# Tuning a minibinder against a bacterial Rieske domain-containing protein

The target is a bacterial Rieske domain-containing protein: MWFWVTADADVRCDHKLGRVAMIAGEDFVFVGARPVVTGDEPLRRPIGGCPNVNVGIKPCTTTFDVQTGRSGFVTIAGRPVIRADLAGTTDGTPQGGVRYRVEHPGQLLVSEMP

The starting design is a 77-residue minibinder: VSLRKKGKAKAVEATFDYEVDGKPRTERSRIDLAKNPDEQGNRQLAEMMAMRARLEREARERGEEPPPPVYDFRLVN

Folding the sequences together gives this model.
Amino acid sequence: MWFWVTADADVRCDHKLGRVAMIAGEDFVFVGARPVVTGDEPLRRPIGGCPNVNVGIKPCTTTFDVQTGRSGFVTIAGRPVIRADLAGTTDGTPQGGVRYRVEHPGQLLVSEMP
Amino acid sequence: VSLRKKGKAKAVEATFDYEVDGKPRTERSRIDLAKNPDEQGNRQLAEMMAMRARLEREARERGEEPPPPVYDFRLVN
């Protein structure tokens, strides 16, 4: 059982302090007055505050993909609802090995079974 | 769940795609955004969960594993 993710969710890189600036495209479906994140909206989002920086070490600054968390049950205008098991990779070093994931989905009213 | 008007759309169309005995089925409902959209959104959520539970129960009784149902919501005029 995973909650739906809203635009104000707490989403962070694996380094724990990089915060993803999530967006929901001001759509027509809301939970608790917050719009639901869908489809590819987690792609290419800015990450702020990642501390993983040194010589030859790039901090997480951008999300790359969505590897998990797309609902197979509910879509909004054809775009899958994003669930709290959202995860993907960032641009941080080592390339392809640093991920982001949901710390808090933004609401605890609506969930679904995967 | 609440549904809100966006642009000039007056309703949300909920489309329910599922399979029974290997045959695809589609059901549609229209939710008028001028009338109690929050109540209708909550009712639609309850209907979705109940229908998924019913389909899963019926498939288990038949020894089947059909693809999960898909609900889509769209703004319509």

The site combines a short target strand, Val74 to Ile76, with loops that include Glu26 to Phe30, Phe73, Ala77, Gly78 and the C-terminal tail. The binder's N-terminal loop runs along target Phe28 to Phe30, its third strand pairs with target Phe73 to Ala77, and its first helix faces target Phe73 and the tail.

Every structure and outcome here is computed, and none is measured. Each mutant is compared with the parent sequence, meaning the best design so far.

## 1. Leu3Ile/Pro69Ser

Carrying Leu3Ile/Pro69Ser, the binder is predicted to bind worse than the parent sequence. Leu3 rests on target Val29, whereas isoleucine only grazes target Phe28. Pro69 sits against target Phe73, which serine hardly reaches. Binder Phe16 picks up that ring, but Leu45 leaves target Val110, and binder Arg52 and Tyr71 each lose a hydrogen bond. Poorer packing at either mutated loop position could be responsible, and both mutations are dropped.

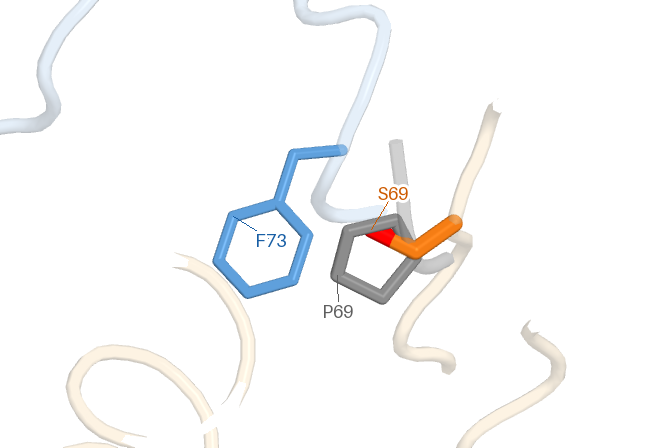
Pro69Ser beside target Phe73, with the old side chain in gray, the new one in orange and target residues in blue. Only one of the repeated predictions is pictured each time, with dashes for its possible hydrogen bonds; the description keeps to bonds found in a majority of the models.

## 2. Ala50Arg/Phe73Leu

Relative to the parent sequence, Ala50Arg/Phe73Leu makes the modelled interaction stronger. Helix position 50 makes no lasting target contact with either side chain. In the binder's third strand, Leu73 keeps the backbone hydrogen bonds to target Thr75 and Ala77 and the packing on Phe28, but gives up Val74. Binder Tyr71 also loses a hydrogen bond, so the contacts do not explain the gain. Both mutations are carried forward.

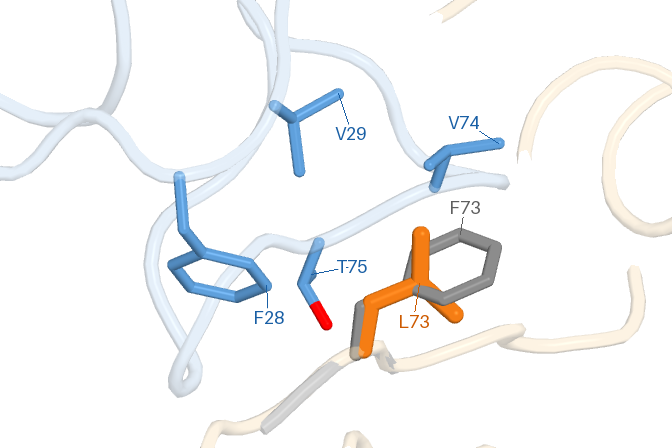
Binder Phe73Leu among target Phe28, Val29, Val74 and Thr75.

## 3. Ser2Tyr/Leu45Trp

For Ser2Tyr/Leu45Trp, the predicted consequence is a large loss in binding. Tyr2 retains the backbone pairing with target Phe30 and adds packing on Phe30 and Ala33. On the helix, Trp45 reaches target Trp4 and Ser111 as well as Val110. The extra contacts do not account for the loss, though these bulky rings may be hard to accommodate.

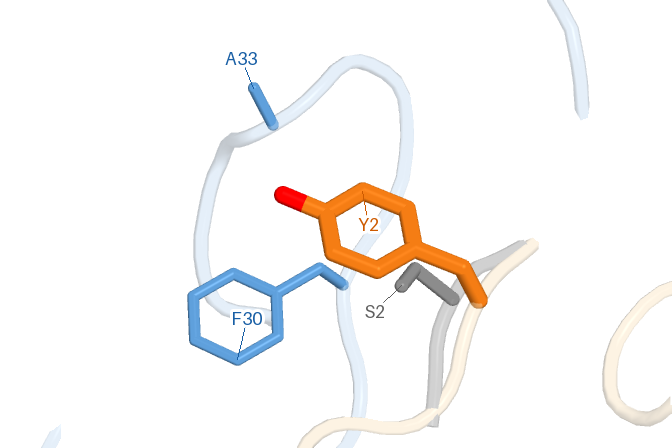
Ser2Tyr next to target Phe30 and Ala33.

## 4. Asp72Val

The calculations indicate that Asp72Val strongly disfavors complex formation. From the third strand, Asp72 packs on target Thr75 and hydrogen bonds to it and to the backbone of Ala77 and Gly78. Valine's side chain cannot form such bonds and merely brushes Thr75, while binder Arg74 slips off target Ala77. The aspartate appears to be a polar anchor.

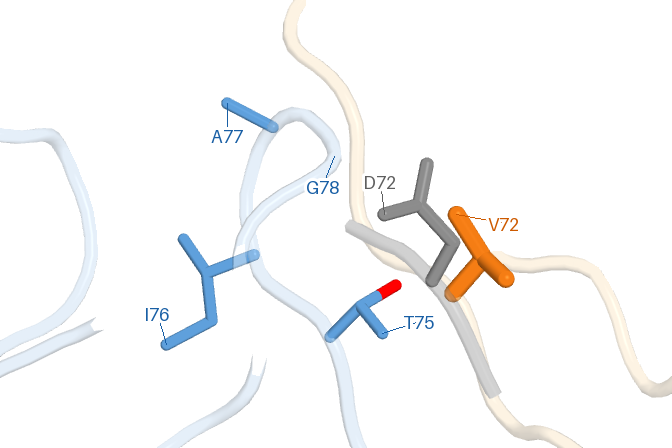
Asp72Val facing target Thr75, Ile76, Ala77 and Gly78.

## 5. Pro67Asp

As for Pro67Asp, the binder ends up with weaker predicted binding. Neither residue makes a stable target contact from this loop, so the interface offers no explanation. Proline's rigidity may help position the strand that follows.

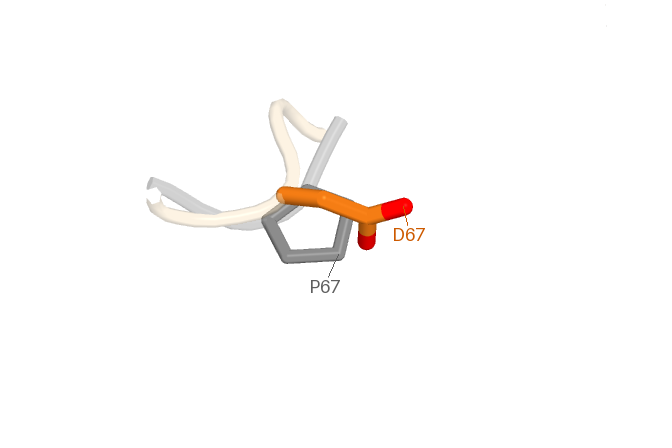
Pro67Asp, with no target residue near enough to draw.

## 6. Ser2Glu/Arg4Ile

With Ser2Glu/Arg4Ile, the binder is expected to bind far worse, and it cannot be placed reliably on the target. In the parent sequence, Ser2 and Arg4 pair through their backbones with target Phe30 and Phe28 respectively, and Arg4 lies against Phe30. Losing that long side chain might matter, as might adding negative charge near target Glu26 and Asp27, but the two cannot be separated.

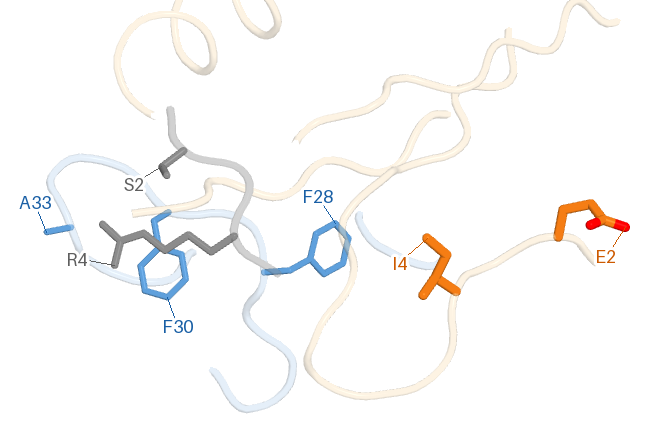
Ser2Glu/Arg4Ile laid onto the parent's pose, beside target Phe28, Phe30 and Ala33.

## 7. Leu73Phe

Leu73Phe weakens the computed interaction relative to the parent sequence. The restored ring regains target Val74 and keeps both the packing on Phe28 and the backbone bonds, yet the extra contact does not pay. Because Arg50 is still present, this reversal isolates the binder's position 73: leucine is preferred, perhaps because it fits more easily between the paired strand and target Phe28.

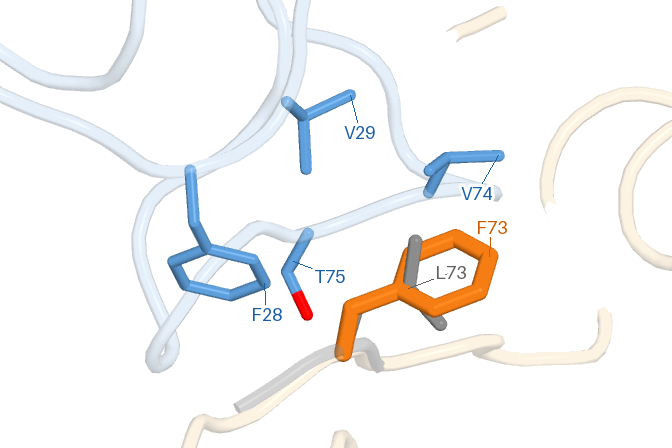
Binder Leu73Phe near target Phe28, Val29, Val74 and Thr75.

## 8. Lys6Pro/Gln44Leu

The predicted effect of Lys6Pro/Gln44Leu is a loss in binding. In the parent's N-terminal loop, Lys6 forms a salt bridge with target Glu26, which proline trades for packing on Phe28. Helix position 44 has no persistent target contact before or after, and binder Asp72 stops packing on target Thr75. The missing charge pair is a plausible cause, although it is not tested alone.

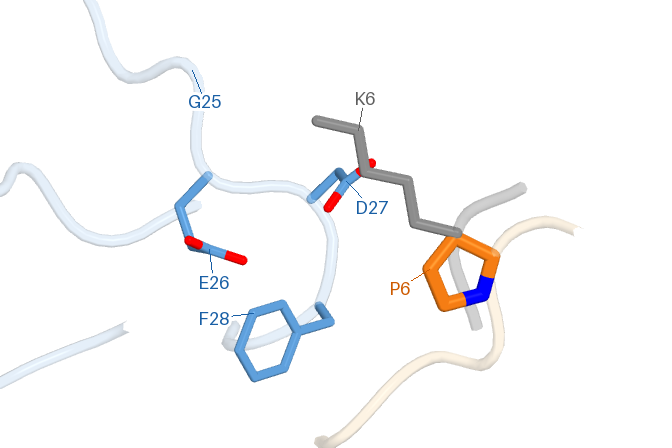
Lys6Pro alongside target Gly25, Glu26, Asp27 and Phe28.

## 9. Phe16Asn

In the calculations, Phe16Asn heavily disfavors the complex. Phe16, in the binder's first strand, only skims target Phe73, and asparagine makes no regular contact. That seems too little to explain so large a drop. The ring may instead support the binder's own hydrophobic core, a job that a small polar amide would do poorly.

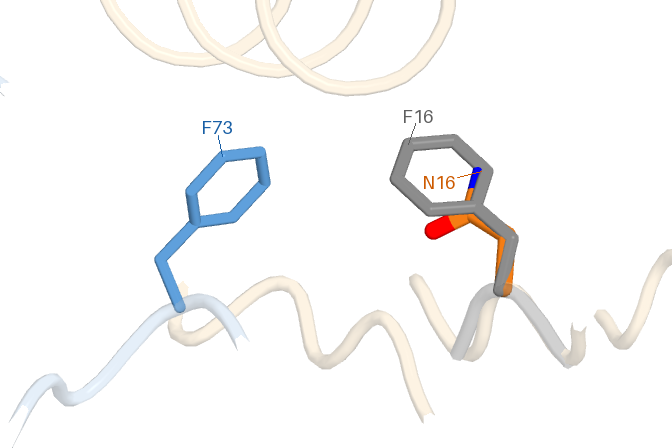
Phe16Asn near target Phe73.

## 10. Asp72Leu/Leu73Val

Asp72Leu/Leu73Val leaves the binder with much weaker predicted binding and no trustworthy bound position. Like valine before it, leucine at position 72 cannot supply aspartate's hydrogen bonds to target Thr75, Ala77 and Gly78. The shorter Val73 might also fall short of target Phe28, but the loss of the aspartate could be enough.

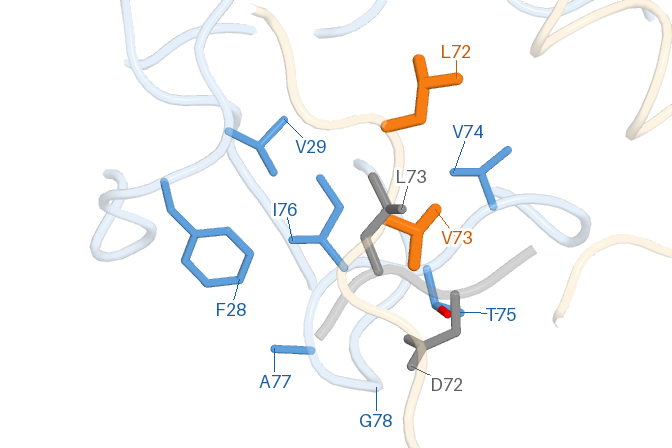
Asp72Leu/Leu73Val with target Phe28, Val29 and Val74 to Gly78.

## 11. Arg52Gln/Tyr71Asp

Carrying Arg52Gln/Tyr71Asp, the binder is modelled to bind far worse than the parent sequence, and its placement becomes uncertain. Arg52 on the helix and Tyr71 on the third strand both normally pack against target Phe73. Arg52 also hydrogen bonds to the backbone of target Met113 and Pro114. Glutamine has less reach and aspartate lacks a ring, so either could undermine this cluster.

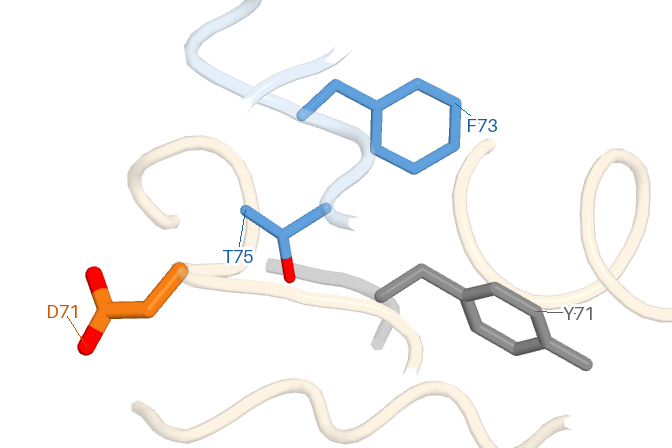
Tyr71Asp laid onto the parent's pose, beside target Phe73 and Thr75.

## 12. Pro69Lys/Arg74Leu

Pro69Lys/Arg74Leu makes the predicted interaction much weaker. Lys69 still packs on target Phe73 and Leu74 on target Ala77, while binder Arg52 loses its hydrogen bond to target Pro114. These small changes hardly explain the outcome. Both mutants that replace Pro69 lose that same bond, hinting that proline steadies the region, but each carries a second mutation.

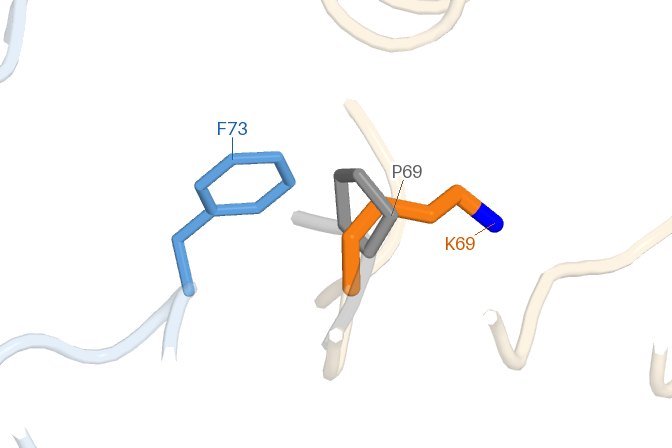
Pro69Lys against target Phe73.

## 13. Asp72His/Arg74Phe

For Asp72His/Arg74Phe, the computed result is a large loss in binding, with no dependable model of the complex. Histidine can hydrogen bond, but probably cannot reproduce the compact carboxylate's fit against target Thr75, Ala77 and Gly78. Phenylalanine meanwhile replaces the flexible arginine that rests on target Ala77, and its share of the loss is unknown.

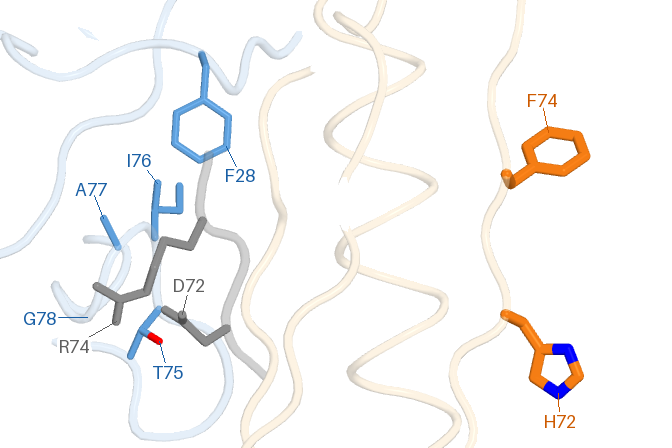
Asp72His/Arg74Phe laid onto the parent's pose, near target Phe28 and Thr75 to Gly78.

## 14. Gly41Ala

The calculations indicate that Gly41Ala favors complex formation. Neither residue makes a sustained target contact, although binder Val1 now packs on target Trp4. Position 41 lies in the first helix, and alanine favors helices more than glycine does, so the benefit may come from a steadier fold. The mutation joins the parent sequence.

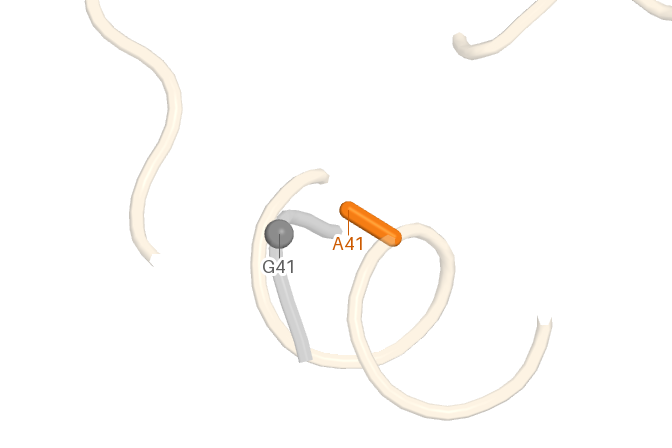
Gly41Ala, with no target residue within drawing range.

## 15. Ser2Tyr

As for Ser2Tyr on its own, the binder is predicted to end up binding worse. The backbone pairing with target Phe30 survives, but the ring finds no steady packing this time, and binder Val1 loses target Trp4. A small residue seems to suit this position better.

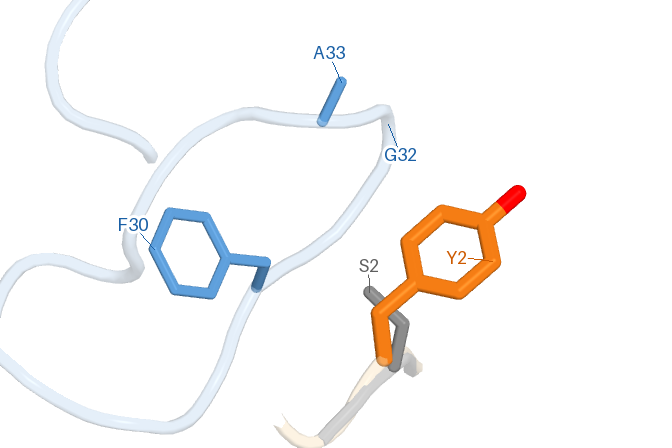
Ser2Tyr beside target Phe30, Gly32 and Ala33.

## 16. Tyr71Ser

With Tyr71Ser, the binder is expected to bind far worse than the parent sequence. Serine preserves the strand pairing with target Phe73 and Thr75, and its backbone even adds a hydrogen bond to Thr75. However, the ring's packing on target Phe73 and Val74 disappears, as does the contact between binder Val1 and target Trp4. Backbone pairing apparently cannot make up for the aromatic side chain.

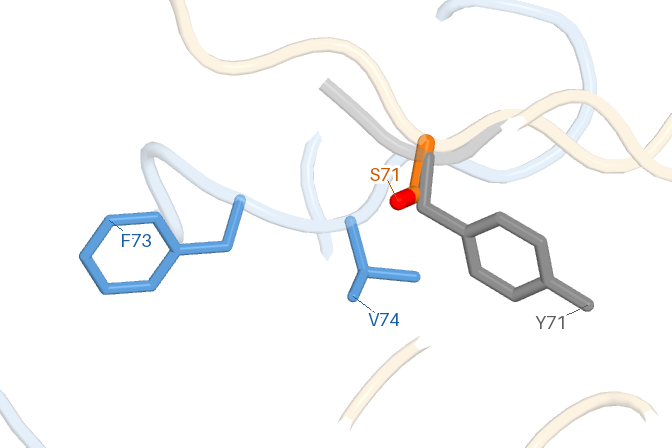
Tyr71Ser next to target Phe73 and Val74.

## What this target wants

The best design is mutant 14, which carries Gly41Ala/Ala50Arg/Phe73Leu: VSLRKKGKAKAVEATFDYEVDGKPRTERSRIDLAKNPDEQANRQLAEMMRMRARLEREARERGEEPPPPVYDLRLVN

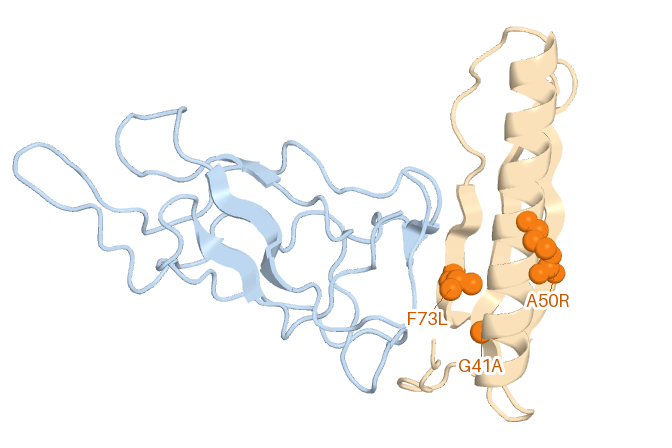
The final complex, with the target in pale blue, the binder in pale orange and the Gly41Ala/Ala50Arg/Phe73Leu side chains as orange spheres.

This design has a confidently modelled interface and is predicted to bind far better than the starting one. Arg50 is never tested alone, so its contribution remains open.

The predictions favor a third strand that pairs with target Phe73 to Ala77 and presents an aromatic Tyr71, a hydrogen-bonding Asp72, and leucine rather than phenylalanine at binder position 73. Binder Met49, Arg52 and Pro69 join Tyr71 around target Phe73, while binder Val12 and Leu75 cover target Phe28. In the N-terminal loop, the models favor a small Ser2. Leu3, Arg4 and Lys6 also look worth keeping, though they are only changed alongside other residues.

Away from the main contacts, the predictions favor alanine at helix position 41 and retaining Phe16 and Pro67. They argue against replacing Asp72 with a hydrophobic residue, removing the ring of Tyr71, or adding bulk simply to touch more of the target.